# Nanobody substitutions against a helical face of ribosomal protein S12

The nanobody covers a helical surface of 40S ribosomal protein S12, where leucine, valine, alanine and tyrosine form a hydrophobic patch bordered by acidic and basic side chains. All structures and outcomes here are computed, with no experimental measurement behind them.

Target sequence: MADDEPVETEEQPQVPAEGGVMDLNSALKQALKKALIHDGVARGVREAVKALDRRQAHLCILAQDCDSAEYVRLVEALAQESGIKIVKVPDGKTLGEWVGLCKLDREGKPRKVVKCSCAVIKDWGEQSEAKNFLSEQLASS

Starting nanobody: QLQLVESGGGLVQAGGSMRLSCAASRNVDIMSMGWHRQAPGKQRELVAKIILDFETYADSVKGRFTISRDNTKNTVYLQMNSLKVEDTAVYYCAARLYLQIDRYWGQGTQVTVSS

Backbone model:
């Protein structure tokens, strides 16, 4: 709310909760967390391809550092067939952390992260501002 | 135009095994190959398919059937073990190309499982 004055960069949507500025990556991280609680995330290329092929996907997340051109080609083709948006993230380590392919230490920091090149949201879980933000941002693309 | 030719069908006793083959006329951007089957009076159903190196099976055949693909990626096989009378059907080879919704179909091969 208070930030609309510095610039008219955009009519910013409602400010997300908890004092953070909602951006695409923060919204994606929160949406994935909500979906994981409901077992609504396909993690890894094999599970993601199966979910896309079965038309169970609502959103596809693809790591930009995936070095298998065949997997990227396949994921993009399946998403296009189903009309599913793909959100790109910088690297598979970050995606792995976000989808829980890691151990947490006693301070809650990720350890032993397994890289995840692709994930799919099958069930958003409970409604959230992160899901609403993602829906608005992806609908305009 | 892609063409698919099935072979290997026939008559087999329950509990037996059979191997089906399907050759594609060319290996041109095939995204997936697989097998569907249609029993008399029933709708065609997926049996198994392979997308790159990812295999998918119908629940009714898991553990009994195995799909595989040769090194050239233009021939697919279905190894059928522990066959049941309920597996009796015409088996069709199917393939999909990247960015195309429609499947290419073979002519089908009859598999008959006798008790």
């Amino acid at each position: 709310m208070a930030d609309d004055e510095p610039v008219e960069t955009e009519e910013q949507p409602q400010v997300p909760a908890e004092g953070g500025v909602m951006d695409l990556n923060s919204a994606l991280k929160q949406a994935l967390k909500k979906a994981l609680i409901h077992d609504g995330v396909a993690r890894g290329v094999r599970e993601a391809v199966k979910a896309l092929d079965r038309r169970q996907a609502h959103l596809c997340i693809l790591a930009q550092d995936c070095d298998s051109a065949e997997y990227v080609r396949l994921v993009e083709a399946l998403a296009q067939e189903s009309g599913i948006k793909i959100v790109k993230v910088p690297d598979g380590k970050t995606l792995g952390e976000w989808v829980g392919l890691c151990k947490l230490d006693r301070e809650g920091k990720p350890r032993k992260v397994v890289k995840c090149s692709c994930a799919v949201i099958k069930d958003w879980g409970e409604q959230s501002e992160a899901k609403n933000f993602l829906s608005e941002q992806l609908a305009s693309s | 135009q892609l063409q698919l030719v099935e072979s290997g069908g026939g008559l087999v006793q329950a509990g037996g095994s059979m191997r089906l083959s399907c050759a594609a006329s060319r290996n041109v951007d095939i995204m997936s190959m697989g097998w569907h089957r249609q029993a008399p009076g029933k709708q065609r159903e997926l049996v198994a398919k392979i997308i790159l190196d990812f295999e998918t099976y119908a629940d009714s055949v898991k553990g009994r059937f195995t799909i595989s693909r040769d090194n050239t990626k233009n021939t697919v096989y279905l190894q059928m073990n522990s066959l049941k009378v309920e597996d009796t059907a015409v088996y069709y080879c199917a393939a999909r190309l990247y960015l195309q919704i429609d499947r290419y179909w073979g002519q089908g091969t009859q598999v008959t499982v006798s008790s």

Numbering runs sequentially along each chain, without an antibody scheme. In the starting model, binder residues M31, I51, L52, F54 and Y98 gather around target L74. Binder D29, K49, K73 and R96 add salt bridges to the charged border. This design is the first running best.

## L52Y+F54P

My read on L52Y+F54P is a large loss in predicted affinity. In CDR2, binder L52 lies against target E70, Y71 and L74, while binder F54 covers target V45, R46, V49, Y71 and L74. The mutant cannot be placed reliably on the target. Tyrosine may be too bulky, and proline removes the aromatic ring while constraining the backbone, but their effects cannot be separated.

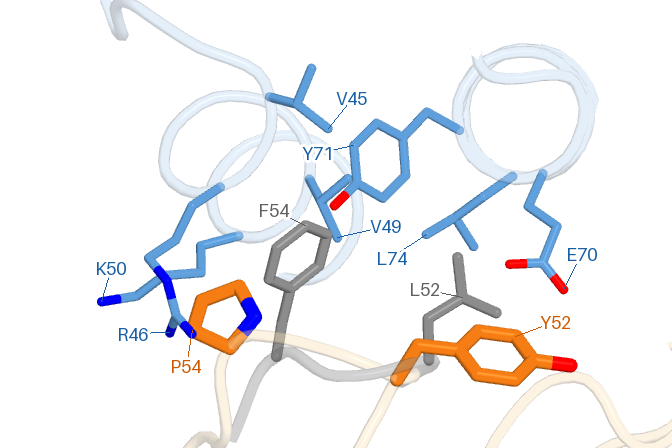
L52Y+F54P laid onto the earlier design's pose near target V49, Y71 and L74, with old side chains gray, new ones orange and target residues blue. The close-ups each come from a single predicted structure, whose polar contacts are dashed; a bond that most other predictions lack is treated as absent in the text.

## S32V

Introduce S32V and what you get is a steep decline in predicted binding. Binder S32, in CDR1, has no persistent contact with the target, yet the valine mutant has no dependable docking arrangement. Lost side-chain contacts cannot explain this. A branched, nonpolar residue may disturb the loop beside binder M31.

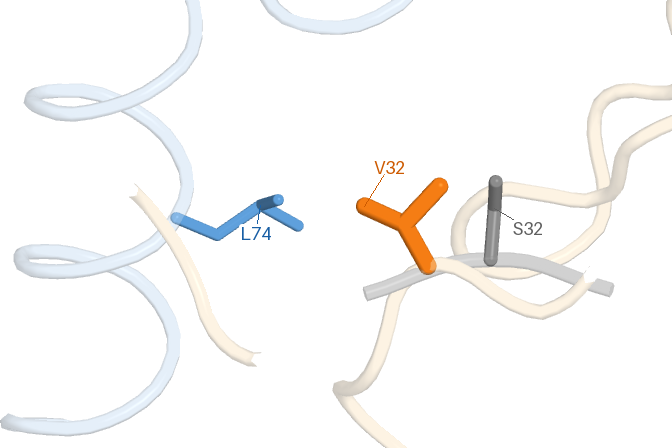
S32V, shown with target L74.

## I51W+F54Y

Modelled binding after I51W+F54Y is sharply reduced. Binder I51 rests against target D53 and L74, and binder F54 shares that leucine. Both substitutions add bulk to CDR2, and no convincing complex emerges. I suspect crowding over the hydrophobic patch, though either ring could be responsible.

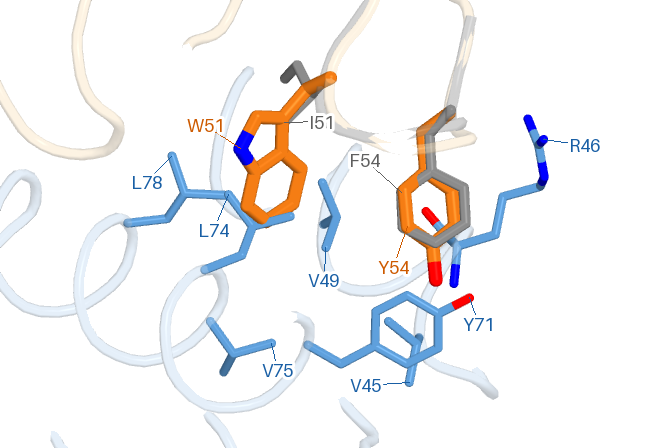
I51W+F54Y laid onto the earlier design's pose, with target V49, Y71, L74 and L78.

## M31W

Next to the running best, the M31W mutant is predicted to bind worse. Binder M31 reaches from CDR1 to target L74 and L78; with tryptophan, the nanobody's placement becomes uncertain. A flexible methionine can plausibly mould itself to these leucines in a way that a broad, rigid indole cannot.

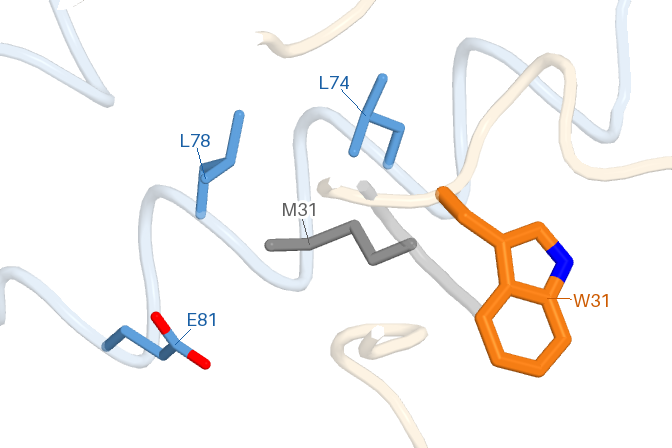
M31W, shown with target L74, L78 and E81.

## F54Q+Q100R

The expected effect of F54Q+Q100R is that binding gets much weaker. Binder F54 gives up its hydrophobic ring for a polar amide, while binder Q100, in CDR3, only grazes target E81 before the change. The mutant yields no trustworthy complex. Losing the ring's packing seems the likelier cause, but the arginine is not tested alone.

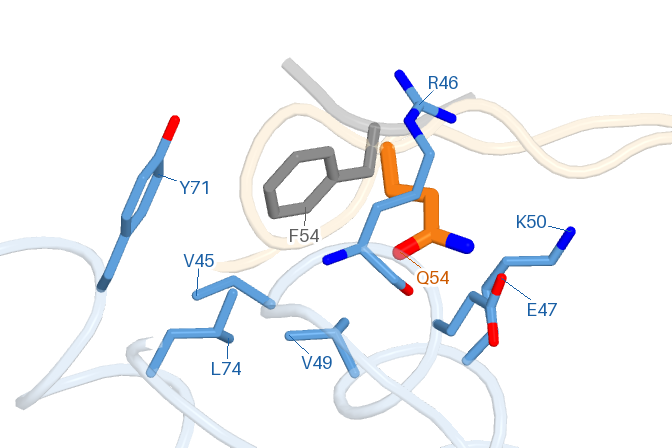
F54Q laid onto the earlier design's pose, with target R46, V49, Y71 and L74.

## E55I+Y98I

E55I+Y98I makes a much worse binder in the prediction. Binder E55 in CDR2 only brushes target R46, whereas binder Y98 in CDR3 lies across target R73, L74 and A77. The mutant's position is unresolved. Isoleucine may fail to cover that stretch of helix as a flat ring does, and removing an acid near target R46 could also contribute.

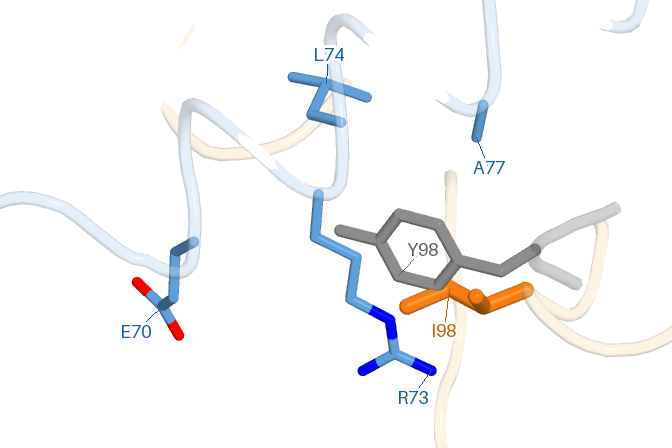
Y98I laid onto the earlier design's pose, with target R73, L74 and A77.

## T56D

My read on T56D is a large gain in predicted affinity. Binder T56, in CDR2, makes only glancing contact with target R54, but aspartate forms a salt bridge with it. That pairing apparently outweighs the cost of approaching the like charge of target D53. Elsewhere, binder I51 picks up packing against target V49, and framework K73 of the binder loses its salt bridge to target E70. T56D is carried forward as the running best.

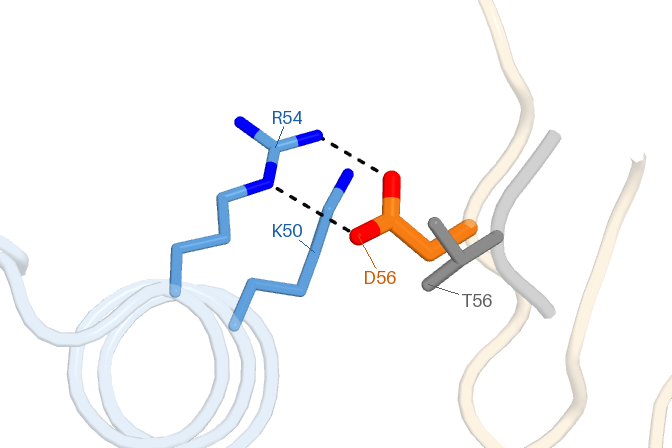
T56D, shown with target K50 and R54.

## E55P

Introduce E55P and you get an improvement in computed binding. Binder E55 skims target R46 and K50, and proline keeps only a marginal contact with R46, so the contacts offer little explanation. Proline restricts backbone rotation and may hold CDR2 in a useful shape between binder F54 and D56. The running best now carries T56D+E55P.

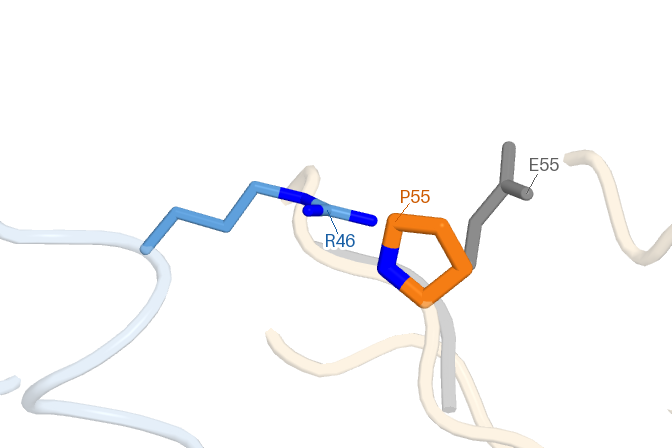
E55P, shown with target R46.

## M31I+D53V

Predicted binding after M31I+D53V is greatly reduced. Isoleucine at binder position 31 keeps methionine's contact with target L74 but loses target L78. Binder position 53, in CDR2, hardly meets target Y71 as either aspartate or valine. The backbone hydrogen bond between binder Y57 and target R54 also disappears. Isoleucine's shorter reach is a plausible cause, although removing the CDR2 acid may matter too.

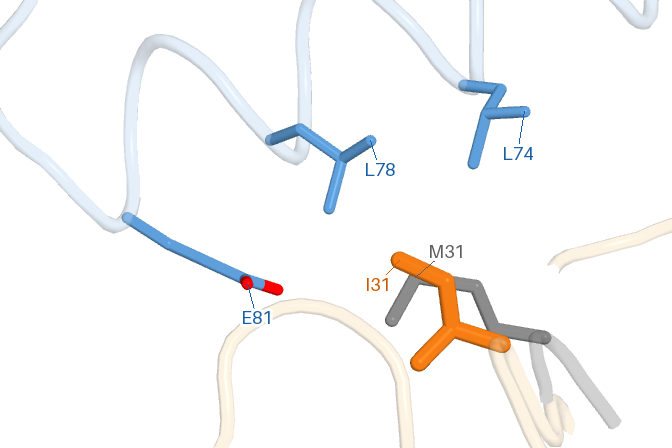
M31I, shown with target L74, L78 and E81.

## F54V+I101R

Next to the running best, the F54V+I101R mutant is predicted to bind better. Valine at binder position 54 keeps target R46 and V49, adds K50, and gives up V45, Y71 and L74. Neighbouring binder D53 now forms a salt bridge with target R46 and rests against target Y71, although the backbone hydrogen bond between binder Y57 and target R54 is lost.

The smaller side chain may let CDR2 settle differently. Binder position 101, in CDR3, has no lasting target contact before or after, but an indirect contribution from arginine remains possible. Both substitutions join the running best.

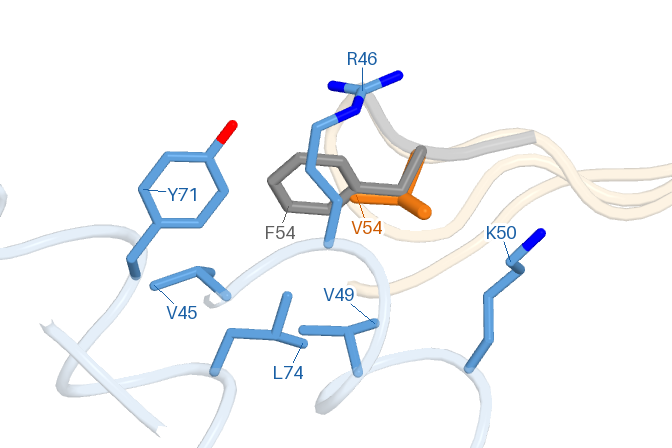
F54V, shown with target V45, R46, V49, K50, Y71 and L74.

## S32V

The likely effect of S32V in this background is that modelled binding gets much weaker. Neither serine nor valine engages the target steadily, but the neighbours change: binder D29 loses its salt bridge to target R73, and binder M31 leaves target L74 and L78. A new backbone hydrogen bond between binder D53 and target R46 evidently does not compensate. I infer that serine helps position CDR1, which would also fit the earlier S32V result.

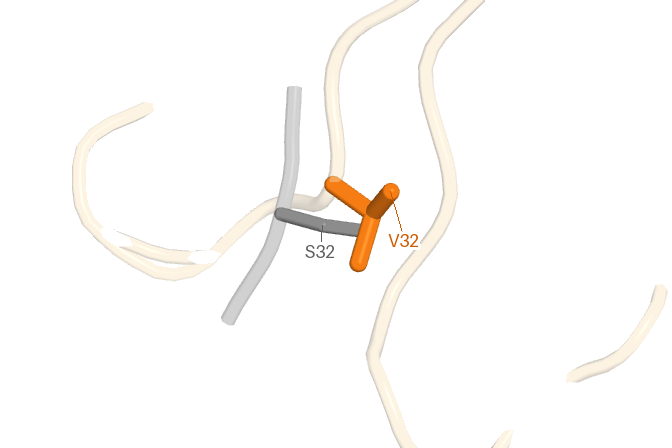
S32V, with no target residue close enough to be drawn.

## D29K

D29K gives a far worse binder, by prediction. Binder D29 pairs with target R73, while lysine finds no stable partner. Binder M31 also loses target L74, and binder D53 loses its salt bridge to target R46 and its hydrogen bond to target Y71. Reversing the charge probably turns attraction into repulsion, with a disturbance that spreads from CDR1 to CDR2.

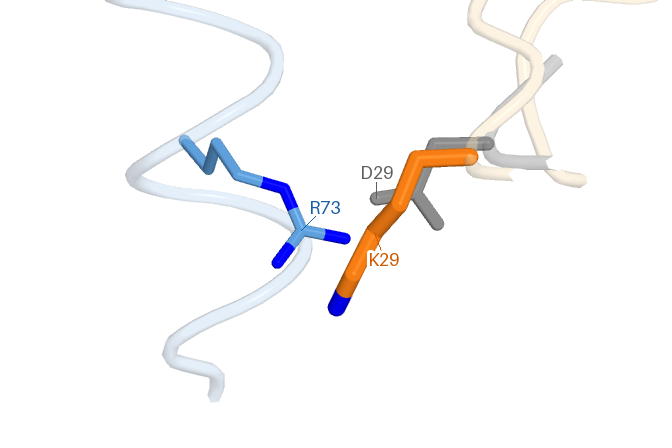
D29K, shown with target R73.

## S32V+V54F

My read on S32V+V54F is a large drop in expected affinity. Phenylalanine at binder position 54 regains target V45, Y71 and L74 while releasing K50. Binder position 32 still makes no steady contact, yet binder D29 again loses target R73, and binder M31 loses target L74 and L78. Since S32V alone produces the same losses, it is the likelier cause.

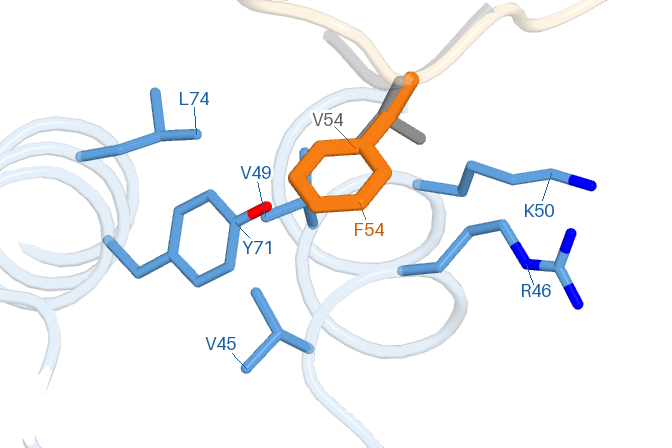
V54F, shown with target V45, R46, V49, K50, Y71 and L74.

## D56Q+Y98Q

Introduce D56Q+Y98Q and the result is a severe decline in predicted binding. Binder D56 lies against target K50 and pairs with target R54, while binder Y98 covers target R73, L74 and A77. Glutamine supplies neither the charge nor the aromatic face, and the mutant has no reliable placement. Either loss could matter, despite any relief of repulsion from target D53.

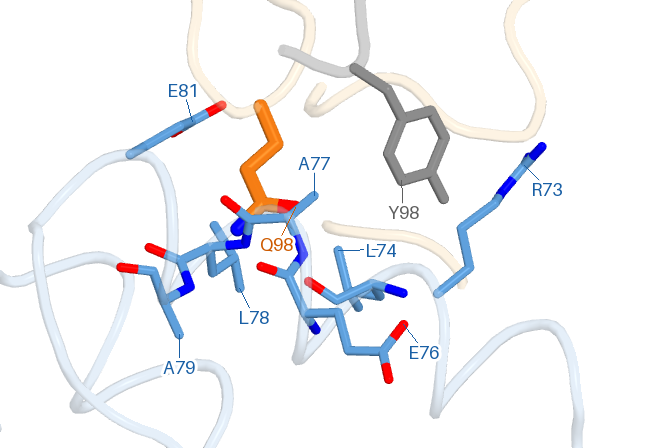
Y98Q laid onto the earlier design's pose, with target R73, L74 and A77.

## V54F+L99G

Computed binding after V54F+L99G is essentially unchanged. Phenylalanine recovers its broader hydrophobic footprint, but binder D53 loses its salt bridge to target R46, along with its hydrogen bond and packing with target Y71. These changes may offset each other. Binder L99, in CDR3, only brushes target Q80 here, so glycine has little contact to forfeit. The running best stays as it is.

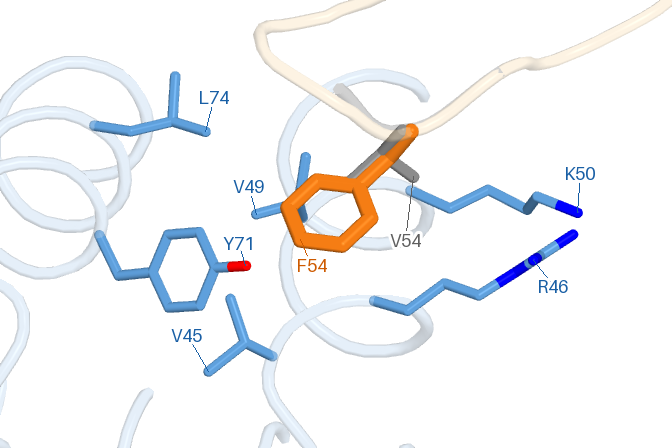
V54F, shown with target V45, R46, V49, K50, Y71 and L74.

## L52D

Next to the running best, the L52D mutant is predicted to bind far worse. Binder L52 sits against target E70, Y71 and L74, and with aspartate no credible complex emerges. The substitution probably costs hydrophobic packing while putting a negative charge beside target E70.

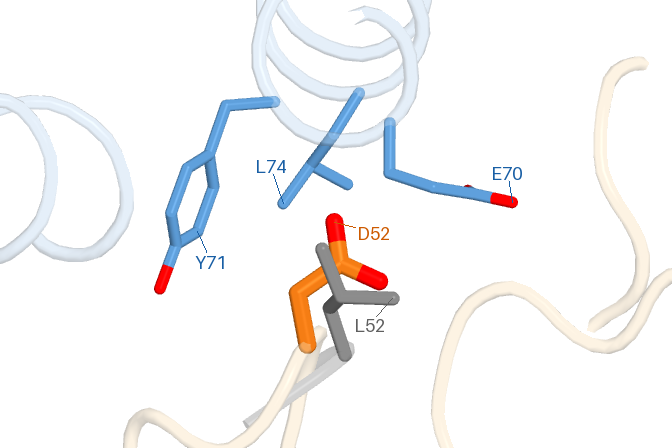
L52D laid onto the earlier design's pose, with target E70, Y71 and L74.

## F54V+E55P+T56D+I101R

The best design overall carries F54V+E55P+T56D+I101R. It is predicted to bind far better than the starting nanobody, and its interface is modelled with confidence.

Final sequence: QLQLVESGGGLVQAGGSMRLSCAASRNVDIMSMGWHRQAPGKQRELVAKIILDVPDYADSVKGRFTISRDNTKNTVYLQMNSLKVEDTAVYYCAARLYLQRDRYWGQGTQVTVSS

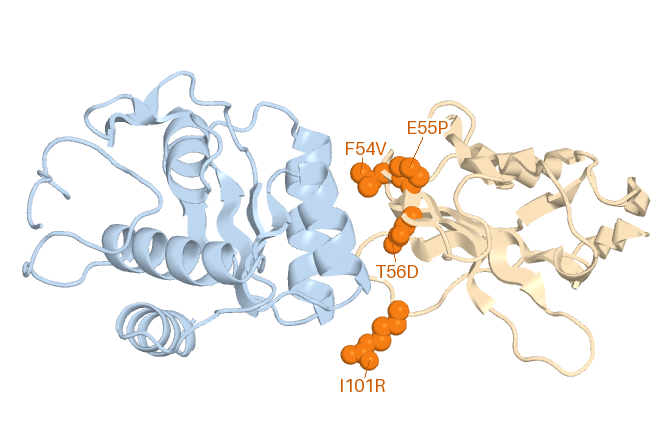
The whole final complex, with the target pale blue, the binder pale orange and the side chains that differ from the start as orange spheres.

## What this target wants from a binder

The predictions favor a closely fitted hydrophobic core around target L74: flexible methionine at binder position 31, aliphatic side chains at 51 and 52, and an aromatic ring at 98. Binder position 54 accommodates valine or phenylalanine, with valine accompanying closer engagement by binder D53.

Around that core, they favor complementary charges. Binder D29, D53 and D56 meet target R73, R46 and R54, respectively, while binder K49 and R96 meet target D53 and E81. Single substitutions give the clearest support to the acids at binder positions 29 and 56. Binder S32 and P55 are also favored, probably for loop shape.

The predictions argue against valine at binder position 32, lysine at 29, aspartate at 52 and tryptophan at 31. They also discourage extra bulk at 51, proline, glutamine or tyrosine at 54, and loss of the ring at 98, although that evidence comes only from paired substitutions.